Mutations in an antibody Fv modelled against a Bacteroidales pyrophosphokinase

A tryptophan in a surface loop was the most distinctive residue of this site on 2-amino-4-hydroxy-6-hydroxymethyldihydropteridine pyrophosphokinase from Bacteroidales. Around it lay glutamates, neighbouring histidines, a partly hydrophobic helix face and the C-terminal tail. Every structure here was computed, and every statement about binding was inferred from those models without any measurement.

Target sequence: MVYYINIGSNLGNRLMNLTRAVSAIEKKFGWFELSHHIESEPWGFDSKNRFLNVGMAFISEMQPMEVLAALQEIEASINTEKHRNPDGSYKDRVLDIDIMDVEGIIMDTPELTIPHPHLNDRPFFLEPYNELKNLINNNSL

Starting Fv: VH: QVQLVQSGAEVKKPGSSVKVSCKASGGSFSDYEMHWVRQAPGQGLEWIGRIRPKYGSTNYNQKFKGRATITADKSTSTAYMELSSLRSEDTAVYYCARDLTVLNLGLGYWGQGTLVTVSS VL: QIQLTQSPSSLSASVGDRVTITCSASSSVKFMYWYQQKPGKAPKAWIYYTNTLASGVPSRFSGSGSGTDYTLTISSLQPEDFATYYCQQNTNGIYTFGGGTKVEIK

In silico complex, binder last:
Amino acid sequence: MVYYINIGSNLGNRLMNLTRAVSAIEKKFGWFELSHHIESEPWGFDSKNRFLNVGMAFISEMQPMEVLAALQEIEASINTEKHRNPDGSYKDRVLDIDIMDVEGIIMDTPELTIPHPHLNDRPFFLEPYNELKNLINNNSL
Amino acid sequence: QVQLVQSGAEVKKPGSSVKVSCKASGGSFSDYEMHWVRQAPGQGLEWIGRIRPKYGSTNYNQKFKGRATITADKSTSTAYMELSSLRSEDTAVYYCARDLTVLNLGLGYWGQGTLVTVSS
Amino acid sequence: QIQLTQSPSSLSASVGDRVTITCSASSSVKFMYWYQQKPGKAPKAWIYYTNTLASGVPSRFSGSGSGTDYTLTISSLQPEDFATYYCQQNTNGIYTFGGGTKVEIK
């Protein structure tokens, strides 16, 4: 199955965070393709914390819930650098990983909706997703 | 520090083929896309295609599809571009270039170029 | 395939002049990349993803634009800025270059 994911970062060295995520995902799943990154305004955040997003595609025979768990582990490992507010609470996440689509799969569960419910109405999802679809159609693997 | 070292200049007859090599050092070879770009005398840059060496996946400029073949040998950290059915219009300097990062942030590293001359 | 048109194809300017080079894409692109090439040399990456200068590039250089229209600007031309500048895009994983703009000192 071809998995289409989105990786976003709005804190710290955003390009480095994306690079670390891509490397960790490749270690787990192997072959991949990448879209170009896109910069967007933070949803519900001030403009100082702009997002960079990149689309990534890979192939896995693992079930969607197993892949989600693996992606959440990678996300957590990169987010281990925690920053505390003066009141002792944790700050925003460094990295977000979302499943945008899985080829041939439709799911609607509390844990995972495939395709992503906002795939078609968020440019930072849709544009990377369409780029990946074109790249995969052009590759001869 | 990443270095890309290309094979030497070649003189070829029309209708023949040429294979240019590009040896990488100073960084991971297999993880980054290697591109081939050519420049005819007095002309601009023209993208030929790319390969990701780890997986062998390729993409080509439509103009060169069917004539160009891009390959890589991970054991020697060397990429290759072969161009067949050569014509005088294929006379150019051929460059290899590597993406700056895995995120495709531009062609950050370039080889010295290989002059290929096609003449009868 | 996205075609890039650079303007002008060549220009002559004096040291200290402000120089602007344009790059127009046949359809919308995400980012524009710029390369400097001196005669007999390989191109050098100059500006990444529209507006980020490559390492060692002087701050008199800047890049801007979005959609189909992009520019490279030299705020105060210096003798070492003689070169040909190429724009490049890779929005669909297919790379195309502009025709180049040759900058000469007059």
């Amino acid at each position: 199955m071809v998995y289409y994911i989105n990786i976003g970062s709005n804190l710290g060295n955003r390009l480095m965070n994306l690079t670390r995520a891509v490397s960790a995902i490749e270690k787990k799943f192997g072959w991949f393709e990448l879209s170009h990154h896109i910069e967007s305004e933070p949803w519900g955040f001030d403009s100082k914390n702009r997002f960079l997003n990149v689309g990534m595609a890979f192939i896995s025979e693992m079930q969607p819930m197993e892949v989600l768990a693996a992606l959440q582990e990678i996300e957590a490992s990169i987010n281990t650098e925690k920053h505390r507010n003066p009141d002792g609470s944790y700050k925003d996440r460094v990295l977000d990983i979302d499943i945008m689509d899985v080829e041939g799969i439709i799911m609607d569960t509390p844990e995972l909706t495939i395709p992503h419910p906002h795939l078609n109405d968020r440019p930072f999802f849709l544009e990377p997703y369409n780029e990946l679809k074109n790249l995969i159609n052009n590759n001869s693997l | 520090q990443v270095q890309l070292v290309q094979s030497g200049a070649e003189v070829k007859k029309p209708g023949s083929s040429v294979k240019v090599s590009c040896k990488a050092s100073g960084g991971s070879f297999s993880d980054y896309e290697m591109h081939w770009v050519r420049q005819a005398p007095g002309q601009g840059l023209e993208w030929i295609g790319r390969i990701r060496p780890k997986y062998g996946s390729t993409n080509y400029n439509q103009k060169f599809k069917g004539r160009a073949t891009i390959t890589a040998d991970k054991s020697t950290s060397t990429a290759y571009m072969e161009l067949s059915s050569l014509r005088s219009e294929d006379t150019a300097v051929y460059y290899c270039a590597r993406d700056l990062t895995v995120l495709n942030l531009g062609l950050g590293y370039w080889g010295q170029g290989t002059l290929v001359t096609v003449s009868s | 395939q996205i075609q890039l048109t650079q303007s002008p194809s060549s220009l002559s300017a004096s040291v200290g002049d402000r120089v602007t080079i344009t790059c127009s894409a046949s359809s919308s692109v995400k980012f524009m990349y710029w390369y400097q090439q001196k005669p007999g040399k390989a191109p050098k990456a100059w500006i990444y993803y529209t507006n980020t200068l490559a390492s060692g590039v002087p701050s008199r250089f800047s890049g801007s634009g979005s959609g189909t229209d992009y520019t490279l600007t030299i705020s105060s031309l210096q003798p070492e800025d003689f070169a040909t500048y190429y724009c490049q895009q890779n929005t669909n994983g297919i790379y195309t270059f502009g025709g180049g703009t040759k900058v000469e000192i007059k």

Numbering runs sequentially along each chain and follows no antibody scheme. Binder residues are marked heavy-chain or light-chain, and unmarked residues belong to the target.

In the starting model, heavy-chain Y55 lay against that tryptophan, W31, while heavy-chain R50 and K54 formed salt bridges with target E33 and E26. Heavy-chain L103 reached L18 on the helix, and the light chain covered H36 and H37. Each mutant was built on and compared with the incumbent, the best design up to that point.

1. Heavy-chain R52->M was combined with light-chain K30->Y and Y33->S. The arginine had rested on F32 and hydrogen-bonded to its backbone, the lysine had formed a salt bridge with E127, and the tyrosine had grazed H36. The mutant was predicted to weaken binding, and the starting design remained the incumbent. No reliable pose emerged, so the new contacts were unknown. Loss of the polar interactions was a possible cause, but no single mutation could be blamed.

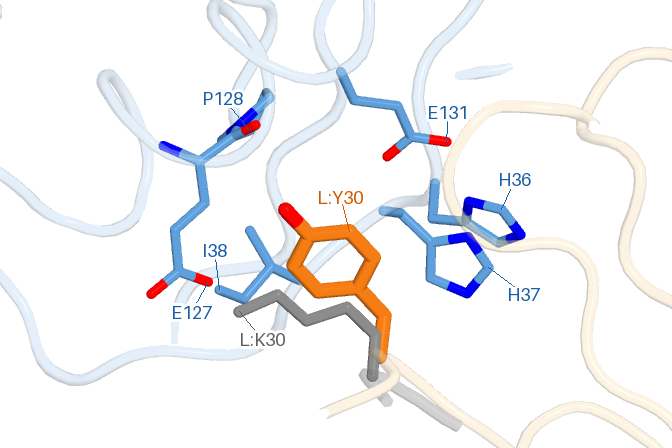
Light-chain K30->Y near target H36, I38 and E127, with the old side chain in gray, the new one in orange and target residues in blue. The close-ups each come from a single predicted structure, whose polar contacts are dashed; the text counts only contacts that most of the models share.

2. Light-chain N92->G removed a CDR-L3 side chain that had only brushed E131, N134 and L135. The result was a predicted gain, and this mutant became the incumbent. The glycine backbone hydrogen-bonded to E131. Elsewhere, heavy-chain L103 reached V22, light-chain K30 met I38 and light-chain F31 met L52, although light-chain N90 lost contacts with H36. Glycine's small size or backbone freedom probably let the loop settle against the target helix.

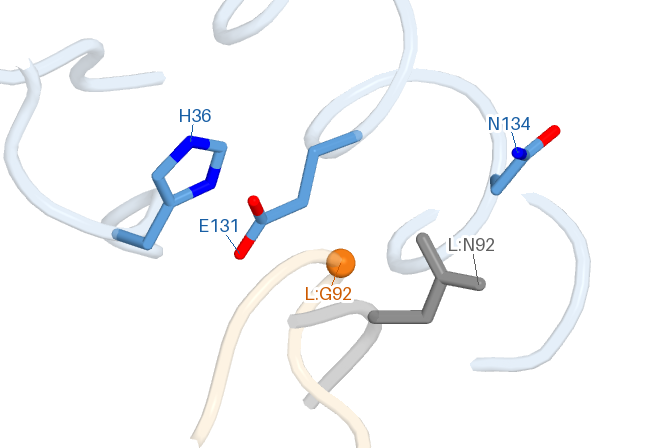
Light-chain N92->G beside target H36, E131 and N134.

3. Heavy-chain V102->L and L103->Y came with light-chain T91->R. The valine had lightly touched T19 and L34, the leucine had packed against L18, T19, V22 and H37, and the threonine had leaned on H36. Together they were predicted to be strongly deleterious and were dropped. The complex could not be modelled with confidence. Since every replacement was larger, crowding was plausible, though there were no contacts to confirm it.

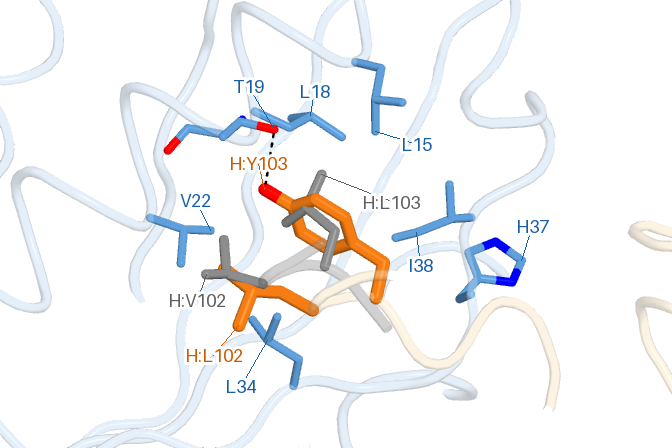
Heavy-chain L103->Y and V102->L among target L18, T19, V22, L34 and H37.

4. This mutant carried heavy-chain S57->T with light-chain F31->H and N51->D. The serine had skimmed W31 and the tail, the phenylalanine had lain against H37 and L52, and the asparagine had made no lasting contact. A predicted loss left the incumbent in place. The threonine packed against W31, the histidine hydrogen-bonded to the H37 backbone, and the aspartate found no partner. Heavy-chain L103 lost its packing with L18, T19 and V22, which suggested that the new hydrogen bonds did not repay the lost nonpolar contact.

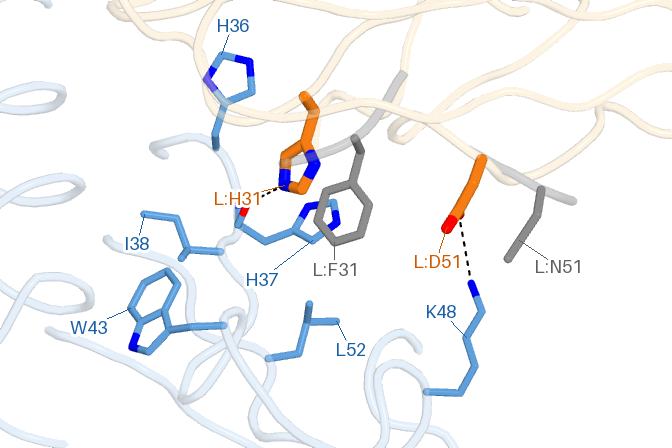
Light-chain F31->H and N51->D with target H36, H37, W43, K48 and L52.

5. Heavy-chain S57->R alone replaced the CDR-H2 serine at the edge of W31, N139, S140 and L141. It was predicted to destabilize the complex and was not kept. The arginine formed a salt bridge with target E33 and packed against W31 and N139, but the pose shifted. Heavy-chain L103 left V22, heavy-chain L105 left L15, and light-chain F31 left L52. Making room for the long side chain apparently cost more than the salt bridge returned.

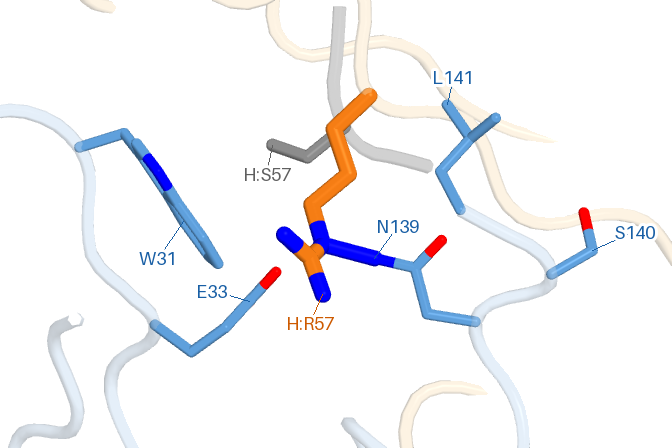
Heavy-chain S57->R next to target W31, E33 and N139.

6. Heavy-chain R52->V and T58->Y were joined by light-chain G92->Y. The arginine had contacted F32, the threonine backbone had hydrogen-bonded to N139 and S140, and the glycine backbone had bonded to E131. The predicted loss was large, and the incumbent stood. The valine had no steady contact, while the heavy-chain tyrosine kept the S140 bond but not the one to N139. The light-chain tyrosine lay on E131 and N134, its backbone now bonding to N138. Bulk at that position may have undone the benefit of glycine, but its share could not be separated.

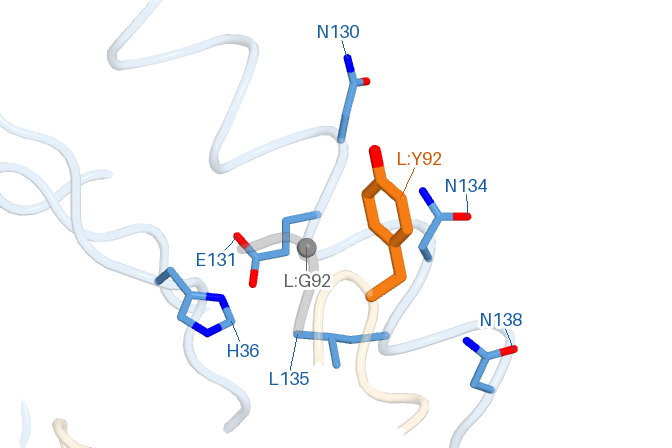
Light-chain G92->Y alongside target E131, N134, L135 and N138.

7. Light-chain K30->L changed a CDR-L1 lysine that rested against I38 in the incumbent. Binding was predicted to weaken, so the lysine stayed. The leucine contacted H36 and E127 instead, and packing was lost between heavy-chain L103 and L18, heavy-chain L105 and L15, and light-chain F31 and L52, the second residue of each pair being the target's. A positive side chain probably suited the acidic neighbourhood of E127 better than a nonpolar one, even without a persistent salt bridge.

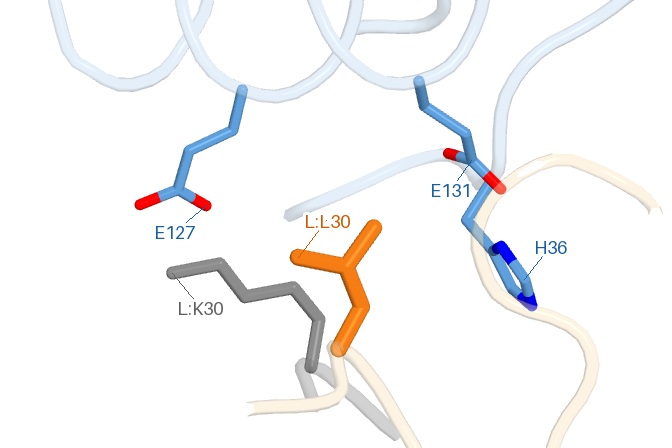
Light-chain K30->L near target H36, E127 and E131, with the old binder laid onto the new pose.

8. Heavy-chain N59->Y and L103->F were made with light-chain N51->E. The heavy-chain asparagine had just reached target E33, L135 and N139, the leucine had covered the helix face and H37, and the light-chain asparagine had no regular partner. The combination was predicted to be deleterious and was set aside. The tyrosine hydrogen-bonded to target E33 and packed against L135 and N139. The phenylalanine extended to L34 and V54 but gave up H37, and the glutamate stayed free. Lost light-chain packing against L15, H36 and L52 may have outweighed the additions, though the contacts gave no clear answer.

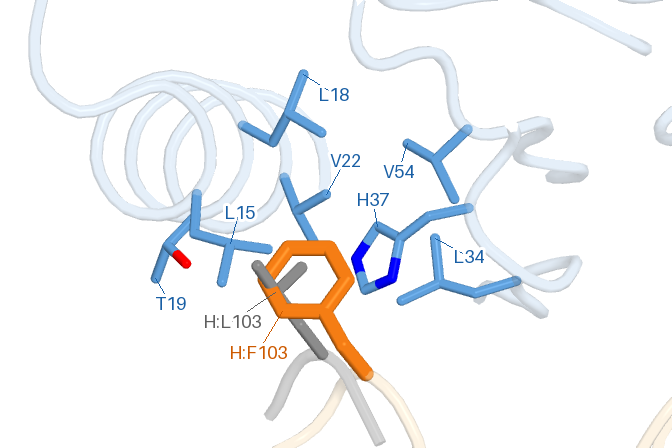
Heavy-chain L103->F among target L18, T19, V22, L34 and V54.

9. Heavy-chain R52->K accompanied light-chain F31->R and Y49->E. Beforehand, the arginine had touched F32, the phenylalanine H37 and L52, and the tyrosine L15 and L52. This mutant was predicted to strengthen binding, and all three mutations passed into the new incumbent. In a shifted pose, the new arginine lay on H36 and hydrogen-bonded to the H37 backbone, while the lysine and glutamate made only glancing contacts. Heavy-chain N59 gained a hydrogen bond to the N138 backbone, and light-chain Y33 gained one to H36. The benefit may have come from this reseating, and could not be assigned to any one mutation.

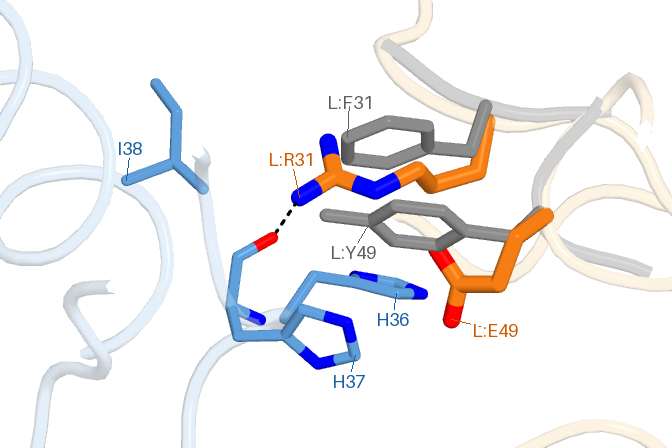
Light-chain F31->R and Y49->E beside target H36, H37 and I38, with the old binder laid onto the new pose.

10. Heavy-chain V102->I slightly enlarged a CDR-H3 residue that had been in marginal contact with V22 and L34. It was predicted to be neutral, and the incumbent kept its valine. The isoleucine packed against T19 and V22, while other contacts around H36 and the C-terminal helix were exchanged. The gains and losses seemed to cancel.

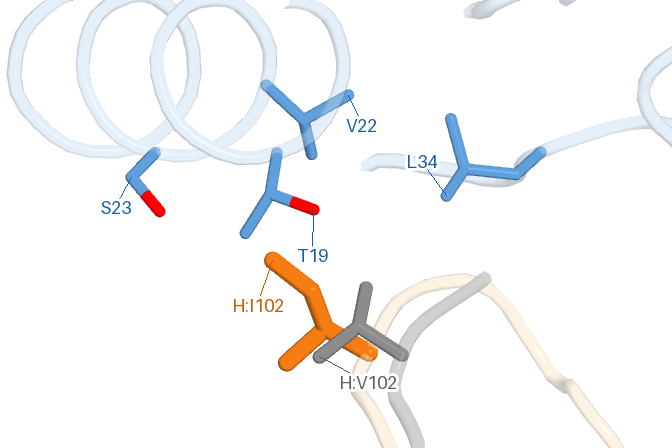
Heavy-chain V102->I near target T19, V22, S23 and L34.

11. Light-chain R31->F restored the starting residue in place of an arginine that had contacted H36 and bonded to the H37 backbone. The reversion was predicted to be beneficial and gave the next incumbent. The ring packed against both histidines, heavy-chain V102 reached F32, and light-chain K30 met H36. Nonpolar aromatic packing appeared to suit this spot better than the backbone hydrogen bond offered by arginine or histidine. Mutant 9 had therefore probably gained through its other two mutations, in spite of the arginine.

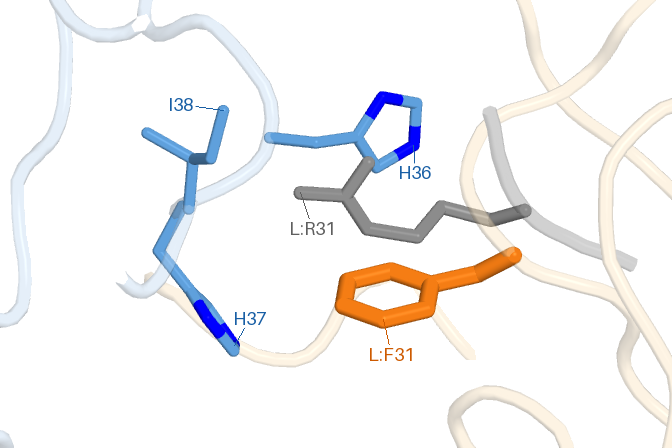
Light-chain R31->F beside target H36, H37 and I38.

12. Heavy-chain S57->Y replaced a serine that by now hydrogen-bonded to W31 and touched L141. The outcome was a predicted loss, and the serine was retained. The tyrosine packed against W31, N139 and L141 and bonded to N139, but the hydrogen bond to W31 disappeared. Taken with the arginine in mutant 5, this suggested that a small residue fitted best between the tryptophan and the tail.

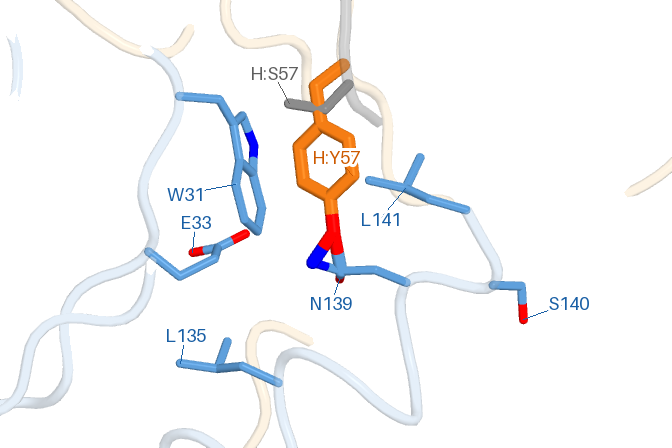
Heavy-chain S57->Y with target W31, N139 and L141.

13. Heavy-chain T58->L was tried with light-chain K30->Y and I94->M. The threonine had shared a backbone hydrogen bond with S140, the lysine had lain across H36 and I38, and the isoleucine had rested on N138. The set was predicted to destabilize the complex, leaving the incumbent unchanged. The leucine lost the S140 bond, the methionine stayed on N138, and the tyrosine contacted H36, E127 and E131. Heavy-chain S57 also lost its bond to W31. A looser hold by CDR-H2 or removal of the lysine's charge could each have contributed.

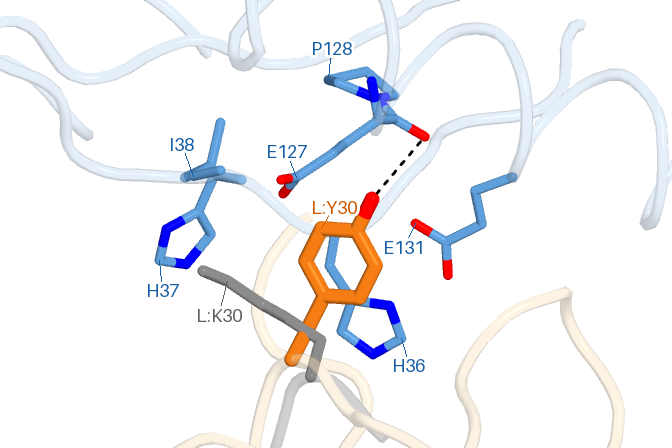
Light-chain K30->Y near target H36, I38, E127 and E131.

14. Heavy-chain V102->I was tested again, now with the valine packed against F32. Predicted binding was essentially unchanged, and the mutation was not carried forward. The isoleucine once more contacted T19 and V22, this time at the expense of F32, in what looked like an even trade.

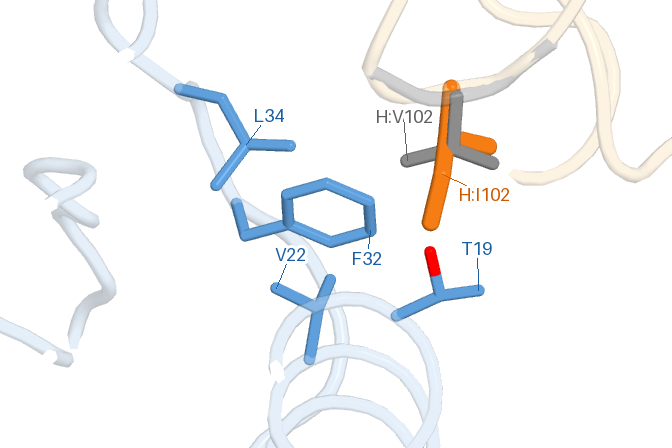
Heavy-chain V102->I among target T19, V22, F32 and L34.

15. Heavy-chain Y55->K was combined with light-chain Y33->T and I94->T. The heavy-chain tyrosine had packed against E26, G30 and W31 and hydrogen-bonded to E26 and the G30 backbone. The light-chain tyrosine had grazed H36, and the isoleucine had contacted N138. The mutant was predicted to weaken binding greatly, and the incumbent held. No dependable pose was obtained. Removal of the closely engaged heavy-chain tyrosine was a likely cause, although it was never tested alone.

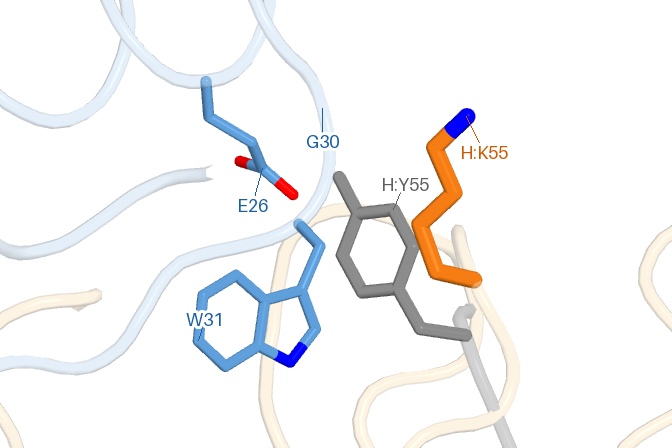
Heavy-chain Y55->K beside target E26, G30 and W31.

The best design overall was mutant 11, which differed from the start by heavy-chain R52->K and light-chain Y49->E and N92->G. It was predicted to bind far better than the starting Fv, and its interface was modelled with confidence.

Final Fv: VH: QVQLVQSGAEVKKPGSSVKVSCKASGGSFSDYEMHWVRQAPGQGLEWIGRIKPKYGSTNYNQKFKGRATITADKSTSTAYMELSSLRSEDTAVYYCARDLTVLNLGLGYWGQGTLVTVSS VL: QIQLTQSPSSLSASVGDRVTITCSASSSVKFMYWYQQKPGKAPKAWIYETNTLASGVPSRFSGSGSGTDYTLTISSLQPEDFATYYCQQNTGGIYTFGGGTKVEIK

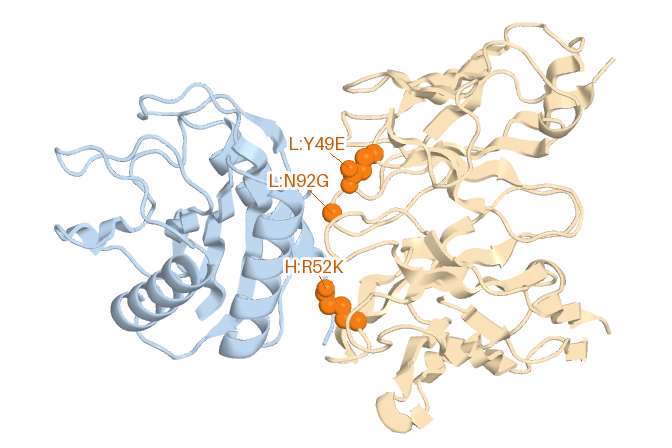
The whole final complex, with the target in pale blue, the binder in pale orange and the side chains that differ from the start as orange spheres.

Around W31, the predictions favored a tyrosine at heavy-chain 55 and a small hydrogen-bonding serine at heavy-chain 57, with heavy-chain T58 and N59 bonded to the target's C-terminal backbone. Heavy-chain R50 and K54 supplied positive partners for target E33 and E26, although neither was varied. On the helix face, the favored design placed leucine at heavy-chain 103 against L15, L18 and T19, as well as nearby V54, and valine or isoleucine served equally at heavy-chain 102.

Near the histidines, the models preferred phenylalanine at light-chain 31 and lysine at light-chain 30. Against the C-terminal helix they preferred glycine at light-chain 92, with light-chain I94 resting on N138. Lysine at heavy-chain 52 and glutamate at light-chain 49, the latter hydrogen-bonded to H37, were supported only as a pair.

The predictions argued most directly against large residues at heavy-chain 57, leucine at light-chain 30 and arginine at light-chain 31. Aromatics at heavy-chain 103 or light-chain 92, and replacement of heavy-chain Y55 or T58, were disfavored only in combinations. Overall, they favored side chains that let both chains sit against the target together over bulkier ones that added local contacts while disturbing others.